# An antibody Fv against a GntR family regulator

The target is a GntR family transcriptional regulator from Micromonosporaceae, possibly a single domain of it: MDELIKDLLRRIEVGEFQPGSQIPSTQELSDHYDVSVSTIHRAVAKLRGQGVLVGRPGRGVFVAESTRR

The starting binder is an antibody Fv: VH: EVQLVQSGAEVKKPGASVKVSCKASGYSFTADAFHWVRQAPGQGLEWIGYIGPRLDRRTYRRKFQGRVTMTADTSTSTVYMELSSLRSEDTAVYYCARPYGDRPGFAYWGQGTLVTVSS VL: DVQVTQSPSSLSASVGDRVTITCRSSQSLQFSDGIYLLSWYLHKPGKAPQLLIYEANKLQSGVPDRFSGSGSGTDFTLTISSLQPEDFATYYCQQHQYNPWTFGQGTKVEIK

The two are predicted to dock like this:
């Protein structure tokens, strides 16, 4: 779990997933990391709690937009 | 013990700005986002937005876009919400609130800050 | 925006009564199998809101077990099995599956 979250954060930090862009689906992430869909949901939930990821109705999970100020 | 301690009450005139602080202790400052929620007199709870200090990211509800700014100061474990161009309808109690771990509900709340906007 | 609507807007009850409050979402709040991103709060004037239920049916630490949550998809219920004097308050549901996060309009539970 912690390694998965670290890696997702790193991918976002380096710009693989840009602010405002959609992340890969739960199934795609499950296949990529070789973990259950339930494990991906838990990782996504933690990143939502940190304000890194957001949900959009009918559109999936997105990287939170960075408003500079 | 997890605590969120907010700055004191403020009285402002229309057109002014207010900056409310929320100092966190007892839990990692970067572990979860800080949300701001307000309640106007006789009204329900209204979500304003959040700031995630881990990656310094923020999201505001559309109605506040352009008037609200949220910032975080890791060195003092404090987040701020500034609301500009105040109107009488911005009179409300403003709360900072925080989830805990992978639990998505707001487990921790500040004591609230009354902001009164009157002419 | 995803709206959540509570029913009733207010109710009168006596100590010991069973109280049921409903919350209906305009879209499914399912996050994963069996997980719905819907929370319930108790709020009294002059105090911060208190989390009662998270993920639709999970009891927050330190909250008495007379409080319970149920429901799935778009329809959710908060139940107080035996109302106590400290339970007269306004109750809010909140969805946090989709931005913006939205609260219900509140249900005021008053003493009869």
């Amino acid at each position: 779990m912690d390694e998965l979250i670290k890696d997702l954060l790193r991918r976002i930090e380096v710009g693989e997933f840009q602010p405002g862009s959609q992340i890969p689906s739960t199934q795609e992430l499950s296949d990529h990391y070789d973990v259950s869909v339930s494990t991906i949901h838990r990782a996504v939930a933690k990143l939502r709690g940190q304000g890194v990821l957001v949900g959009r109705p009918g559109r999936g999970v997105f990287v939170a937009e960075s408003t500079r100020r | 013990e997890v605590q969120l301690v907010q700055s004191g009450a403020e009285v402002k005139k229309p057109g002014a700005s207010v900056k409310v602080s929320c100092k966190a202790s007892g839990y990692s400052f970067t572990a979860d986002a800080f949300h701001w929620v307000r309640q106007a007199p006789g009204q329900g709870l209204e979500w304003i937005g959040y700031i995630g200090p881990r990656l310094d990211r923020r999201t505001y509800r559309r109605k506040f876009q352009g008037r609200v700014t949220m910032t975080a100061d890791t060195s003092t474990s404090t987040v701020y919400m500034e609301l500009s161009s105040l109107r009488s309808e911005d009179t409300a109690v403003y709360y900072c609130a925080r989830p805990y771990g992978d639990r998505p509900g707001f487990a921790y709340w500040g004591q609230g800050t009354l902001v009164t906007v009157s002419s | 925006d995803v709206q959540v609507t509570q029913s009733p807007s207010s109710l009168s009850a006596s100590v010991g009564d069973r109280v049921t409050i409903t919350c209906r979402s305009s879209q499914s709040l399912q996050f994963s199998d069996g997980i719905y991103l819907l929370s319930w709060y108790l709020h009294k004037p002059g105090k911060a809101p208190q989390l009662l239920i998270y993920e639709a049916n999970k009891l927050q630490s330190g909250v008495p077990d007379r409080f319970s949550g149920s429901g799935s998809g778009t329809d959710f219920t908060l139940t107080i099995s035996s109302l106590q004097p400290e339970d007269f308050a306004t109750y809010y549901c909140q969805q946090h599956q989709y931005n913006p996060w939205t609260f219900g309009q509140g249900t005021k539970v008053e003493i009869k």

The site centres on a target helix running from His41 to Gln50. It continues through Gly51 into a strand leading to Pro57, and takes in Leu9 and Glu13 on another helix and the tail from Ala64 to Arg69. Numbering is sequential along each chain, and binder residues are marked VH or VL. All structures and binding outcomes here are computed, and none has been measured.

## CDR-H1 and CDR-H3 along the helix

The first design carries VH D32N, replacing an aspartate that rests against target Gly49. The prediction is that D32N probably improves binding greatly, and this becomes the best design so far. The asparagine keeps the contact and adds a hydrogen bond to the Gly49 backbone, plausibly because an amide can donate to a carbonyl where a carboxylate cannot. Elsewhere, VH Arg54 now meets target Gln50, VH Asp102 meets target Ala45, and the VL His96 backbone bonds to target Arg48.

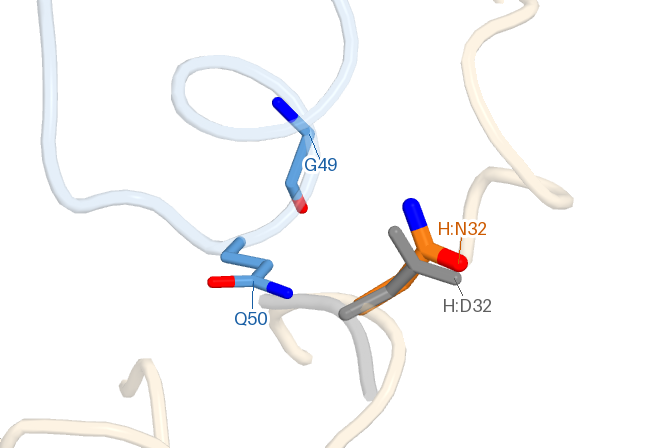
VH D32N is shown with the old side chain gray, the new one orange, and target Gly49 and Gln50 blue. Each close-up shows one of several predicted models, with close polar atoms joined by dashes; the discussion ignores those that don't recur across predictions.

VH D102Y changes a CDR-H3 aspartate lying against target Ala45 and Lys46. Carrying D102Y, the binder is predicted to be severely impaired relative to the best design so far. The variant cannot be placed with confidence, so its contacts are unknown. Lost charge is a likely cause, since the aspartate sits by target Lys46 and, in the starting design, pairs with target Arg42.

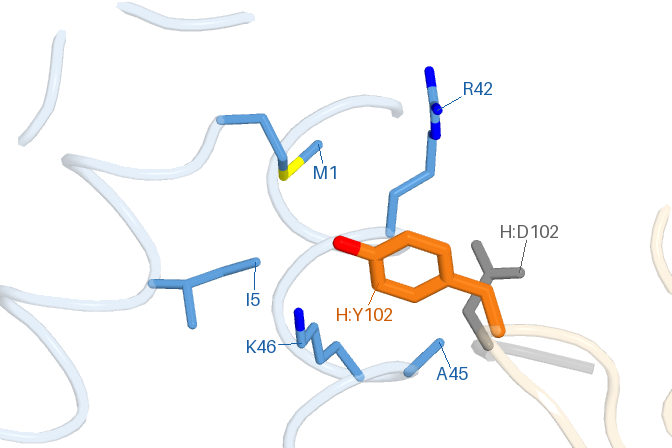
VH D102Y is shown near target Arg42, Ala45 and Lys46.

VH A31L enlarges a CDR-H1 alanine that only grazes target Gln50. Of the two, the best design so far and the A31L variant, the better predicted binder is the former, by a wide margin. No reliable binding geometry emerges. Leucine may be too bulky for this part of the loop.

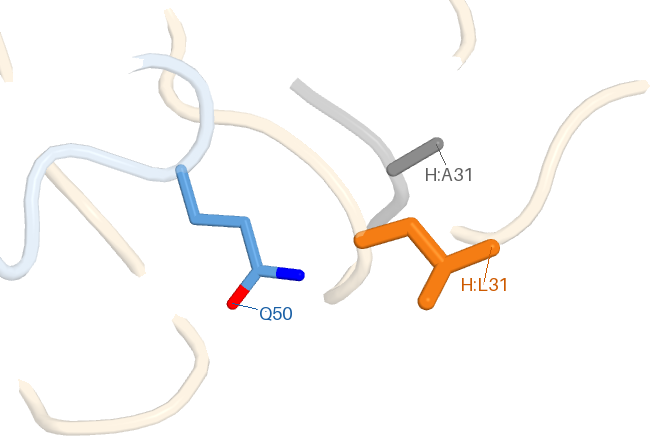
VH A31L is shown beside target Gln50.

VH A31T puts a small, branched, polar residue at the same glancing contact. For this variant, predicted affinity falls, and alanine stays. The threonine merely brushes target Gly49 and Gln50, which does not explain the loss. Taken with leucine, it suggests that the loop prefers very little side chain here.

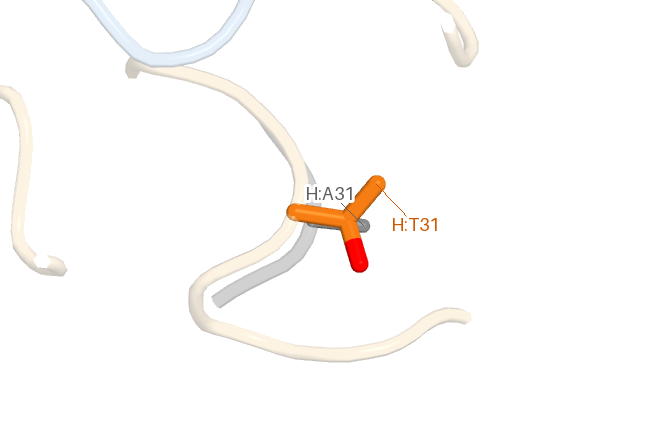
VH A31T is shown with no target residue near enough to draw.

## CDR-L3 and the loops around target Arg48 and Gly49

VL Y98F removes the hydroxyl from a CDR-L3 tyrosine that lies on target Arg56 and Pro57. The variant keeps its predicted affinity, and the mutation is not carried forward. Phenylalanine covers the same residues, so the hydroxyl appears to add little.

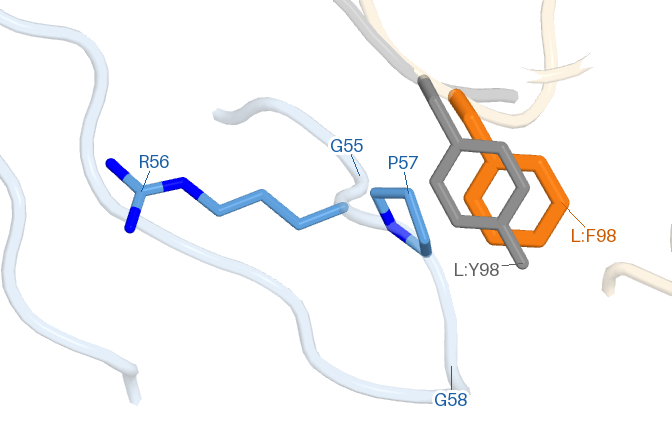
VL Y98F is shown with target Gly55, Arg56, Pro57 and Gly58.

VH A33Q lengthens a CDR-H1 alanine whose backbone hydrogen-bonds to that of target Gly49. Per the model, A33Q probably lowers affinity sharply. The resulting complex is too uncertain to read. Where two main chains approach this closely, there may be no room for glutamine.

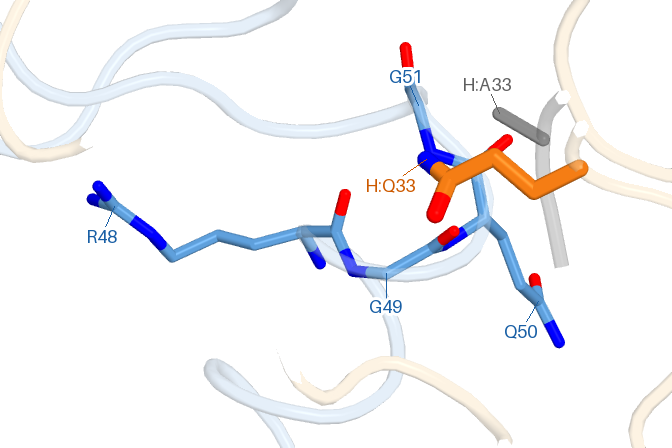
VH A33Q is laid onto the earlier design's pose, beside target Arg48 to Gly51.

VL Q97S shortens a CDR-L3 glutamine that hydrogen-bonds to target Arg48 through both backbone and side chain. Q97S is expected to impair binding severely, and no dependable placement results. Serine is also polar, but probably cannot span the distance that the glutamine amide covers to reach the arginine.

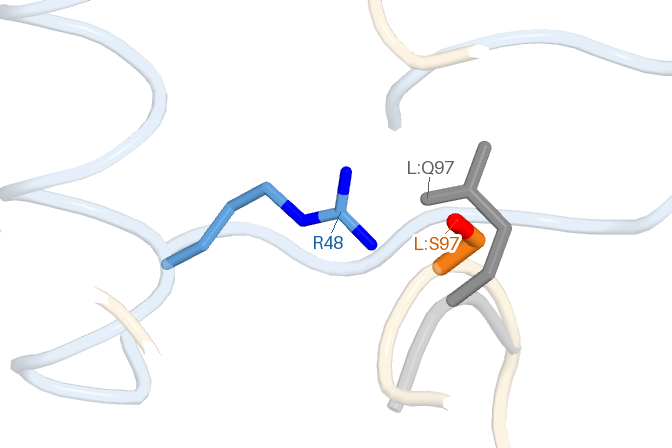
VL Q97S is shown with target Arg48.

VH P104L replaces a CDR-H3 proline that has no consistent contact with the target. Carrying P104L, the binder is improved in predicted binding and becomes the best design so far, with D32N retained. The leucine settles against target Arg48. Arginine offers a hydrocarbon stem as well as a charge, and covering it may supply the gain, although releasing the proline's backbone constraint could also contribute.

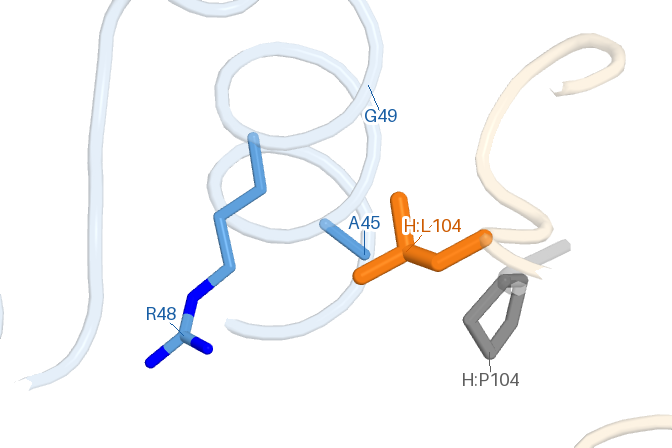
VH P104L is shown with target Ala45, Arg48 and Gly49.

VH A33Y brings an aromatic ring to the alanine that pairs its main chain with target Gly49. Between this variant and the best design so far, the predictions strongly favor the latter. The variant has no trustworthy bound arrangement. As with glutamine, crowding at the end of the helix is a reasonable inference.

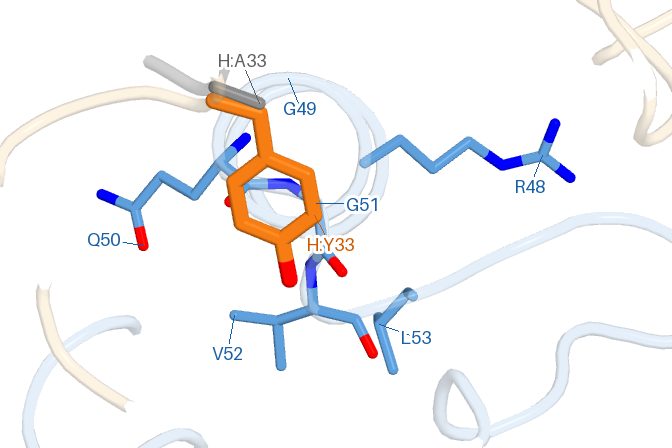
VH A33Y is laid onto the earlier design's pose, beside target Arg48 to Leu53.

VH A33P substitutes a compact ring at the same backbone contact. For this variant, computed affinity falls steeply, and its position on the target is uncertain. Proline lacks an amide hydrogen and restricts the main chain, so it could disrupt the bond to target Gly49 even without much bulk.

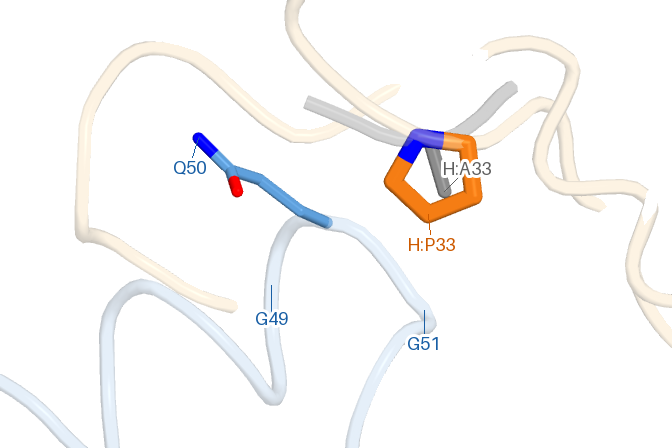
VH A33P is shown with target Gly49, Gln50 and Gly51.

VL L37Q places a polar side chain where a CDR-L1 leucine just reaches target Arg48. The variant keeps its modelled affinity and is not adopted. Glutamine makes no lasting contact with the target, which suggests that the leucine's faint one is worth little.

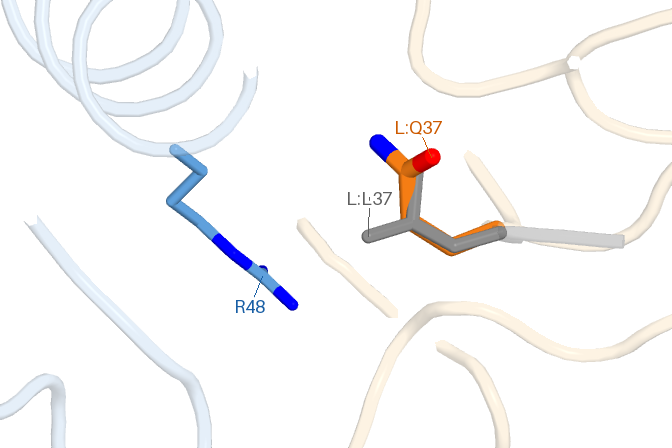
VL L37Q is shown near target Arg48.

## The patches at target Lys46 and Pro57

VH D102T exchanges the aspartate against target Ala45 and Lys46 for a neutral residue of similar size. Per the model, D102T probably lowers affinity a great deal. Threonine still touches both residues, so that packing seems insufficient. Threonine and tyrosine both remove a negative charge near target Arg42 and Lys46, pointing to electrostatics as the shared cause.

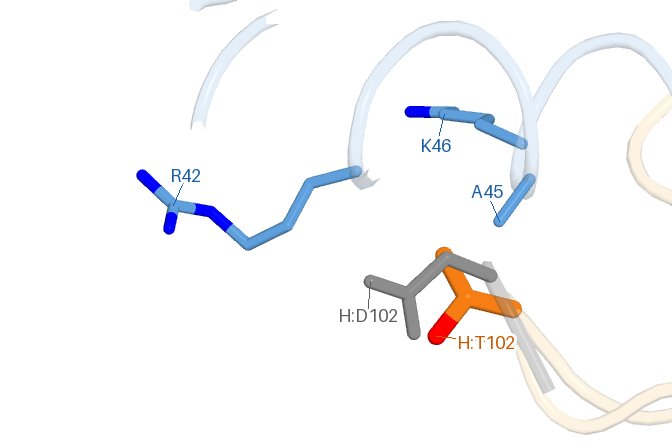
VH D102T is shown with target Arg42, Ala45 and Lys46.

VL Y98Q trades the ring on target Arg56 and Pro57 for a flexible amide. Y98Q is predicted to impair binding. Glutamine keeps only the Pro57 contact. Its neighbour VL Gln97 gains a contact with target Pro57 but loses its side-chain bond to target Arg48, and VL Asn99 leaves target Val54. Since phenylalanine is tolerated, an aromatic ring probably both covers the target and steadies the loop.

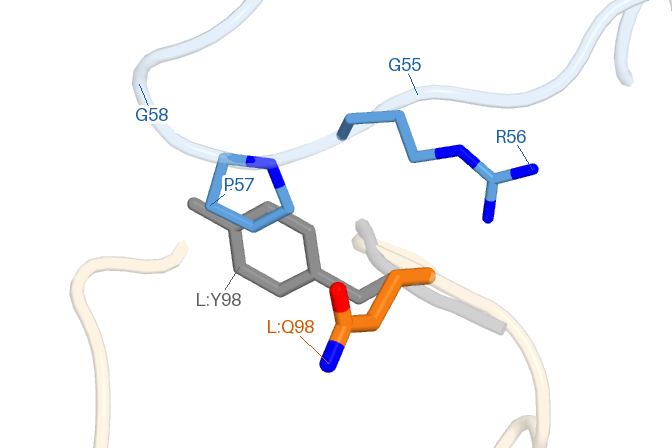
VL Y98Q is shown with target Gly55, Arg56, Pro57 and Gly58.

## CDR-H2 and the VL side of the interface

VH R57I replaces a CDR-H2 arginine that skims target Ile12, Pro19, Gly51, Ala64 and Ser66. Carrying R57I, the binder is improved in modelled binding, and the mutation joins the best design so far. Isoleucine sits against target Ser66, while new hydrogen bonds link the VH Arg58 backbone to that serine and VH Gln65 to target Thr67. A shorter, stiffer, uncharged side chain may let the target's tail lie closer along the binder.

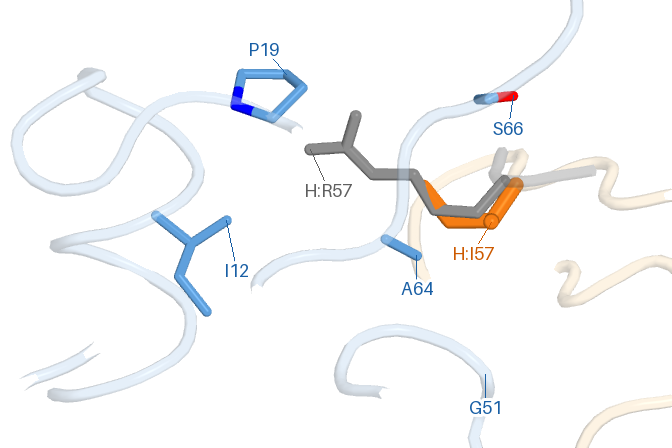
VH R57I is shown with target Ile12, Pro19, Gly51, Ala64 and Ser66.

VL F31Y adds a hydroxyl to the CDR-L1 ring nestled among target His41, Val44, Ala45 and Arg48. Of the variant and the best design so far, neither is the clearly better predicted binder, so phenylalanine stays. Tyrosine preserves the packing and hydrogen-bonds to the backbone of target His41 and Ala45. Those bonds may only repay the cost of stripping water from the hydroxyl.

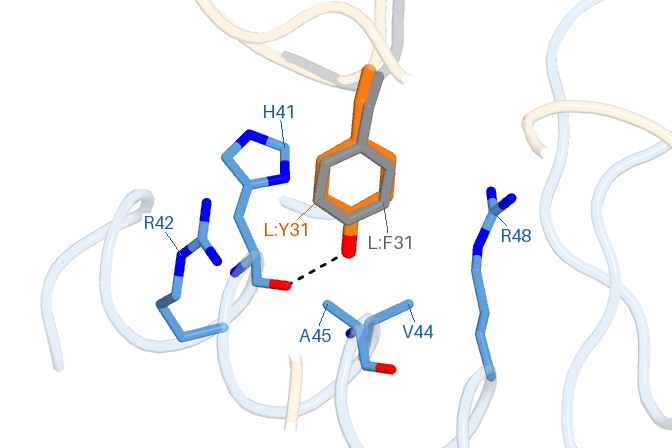
VL F31Y is shown with target His41, Val44, Ala45 and Arg48.

VL N99S trims a CDR-L3 asparagine resting on target Val54. For this variant, predicted affinity stays about level, and the mutation is set aside. Serine gives up that contact and only grazes target Gly55, implying that the asparagine side chain bears little of the load.

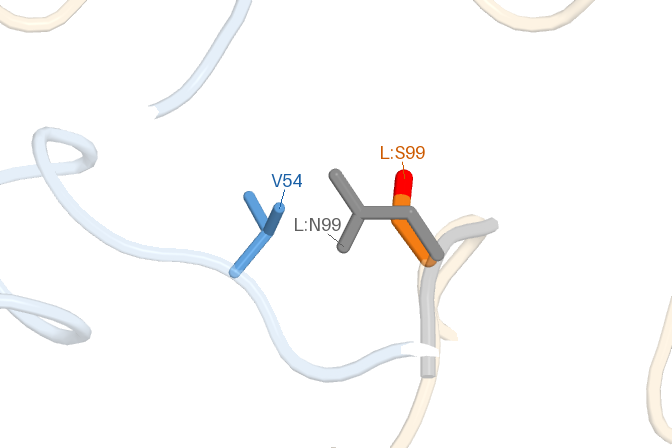
VL N99S is shown beside target Val54.

VH Y50D replaces a CDR-H2 tyrosine that lies against target Gly51 and hydrogen-bonds to its backbone. The variant loses much of its predicted affinity and cannot be positioned reliably. Aspartate is probably too short to reproduce either contact, and it may leave a charge poorly solvated in the interface.

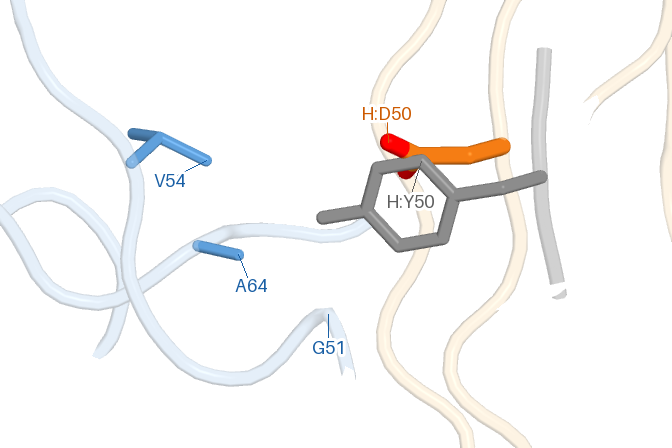
VH Y50D is shown with target Gly51, Val54 and Ala64.

## The whole interface

The best design overall combines VH D32N, P104L and R57I. Its interface is modelled with confidence, and it is predicted to bind far better than the starting design.

Its sequence is: VH: EVQLVQSGAEVKKPGASVKVSCKASGYSFTANAFHWVRQAPGQGLEWIGYIGPRLDIRTYRRKFQGRVTMTADTSTSTVYMELSSLRSEDTAVYYCARPYGDRLGFAYWGQGTLVTVSS VL: DVQVTQSPSSLSASVGDRVTITCRSSQSLQFSDGIYLLSWYLHKPGKAPQLLIYEANKLQSGVPDRFSGSGSGTDFTLTISSLQPEDFATYYCQQHQYNPWTFGQGTKVEIK

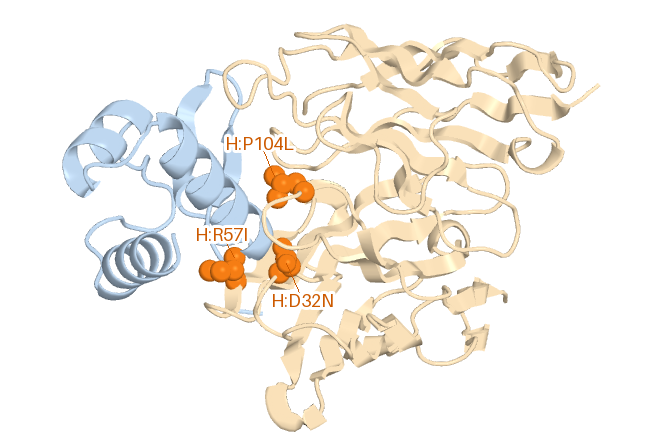
The final complex is shown with the target pale blue, the binder pale orange, and side chains that differ from the start as orange spheres.

The predictions favor a binder that recognises the exposed backbone at target Gly49 and Gly51, using a neutral amide at VH 32, alanine at VH 33 and tyrosine at VH 50. Along the helix they favor an acid at VH 102, which forms a salt bridge with target Arg42 in the final complex, and an aromatic ring at VL 31. Target Arg48 is best met by hydrogen bonds from VL Gln97 together with nonpolar packing from VH Leu104. An aromatic residue at VL 98 suits target Arg56 and Pro57, and isoleucine is preferred to arginine at VH 57 beside the tail.

The predictions disfavor added bulk at VH 31 or 33, proline at VH 33, an acid at VH 32 or 50, and loss of the charge at VH 102, the reach at VL 97 or the ring at VL 98. They are largely indifferent to a ring hydroxyl at VL 31 or 98, and to the mutations tried at VL 37 and 99.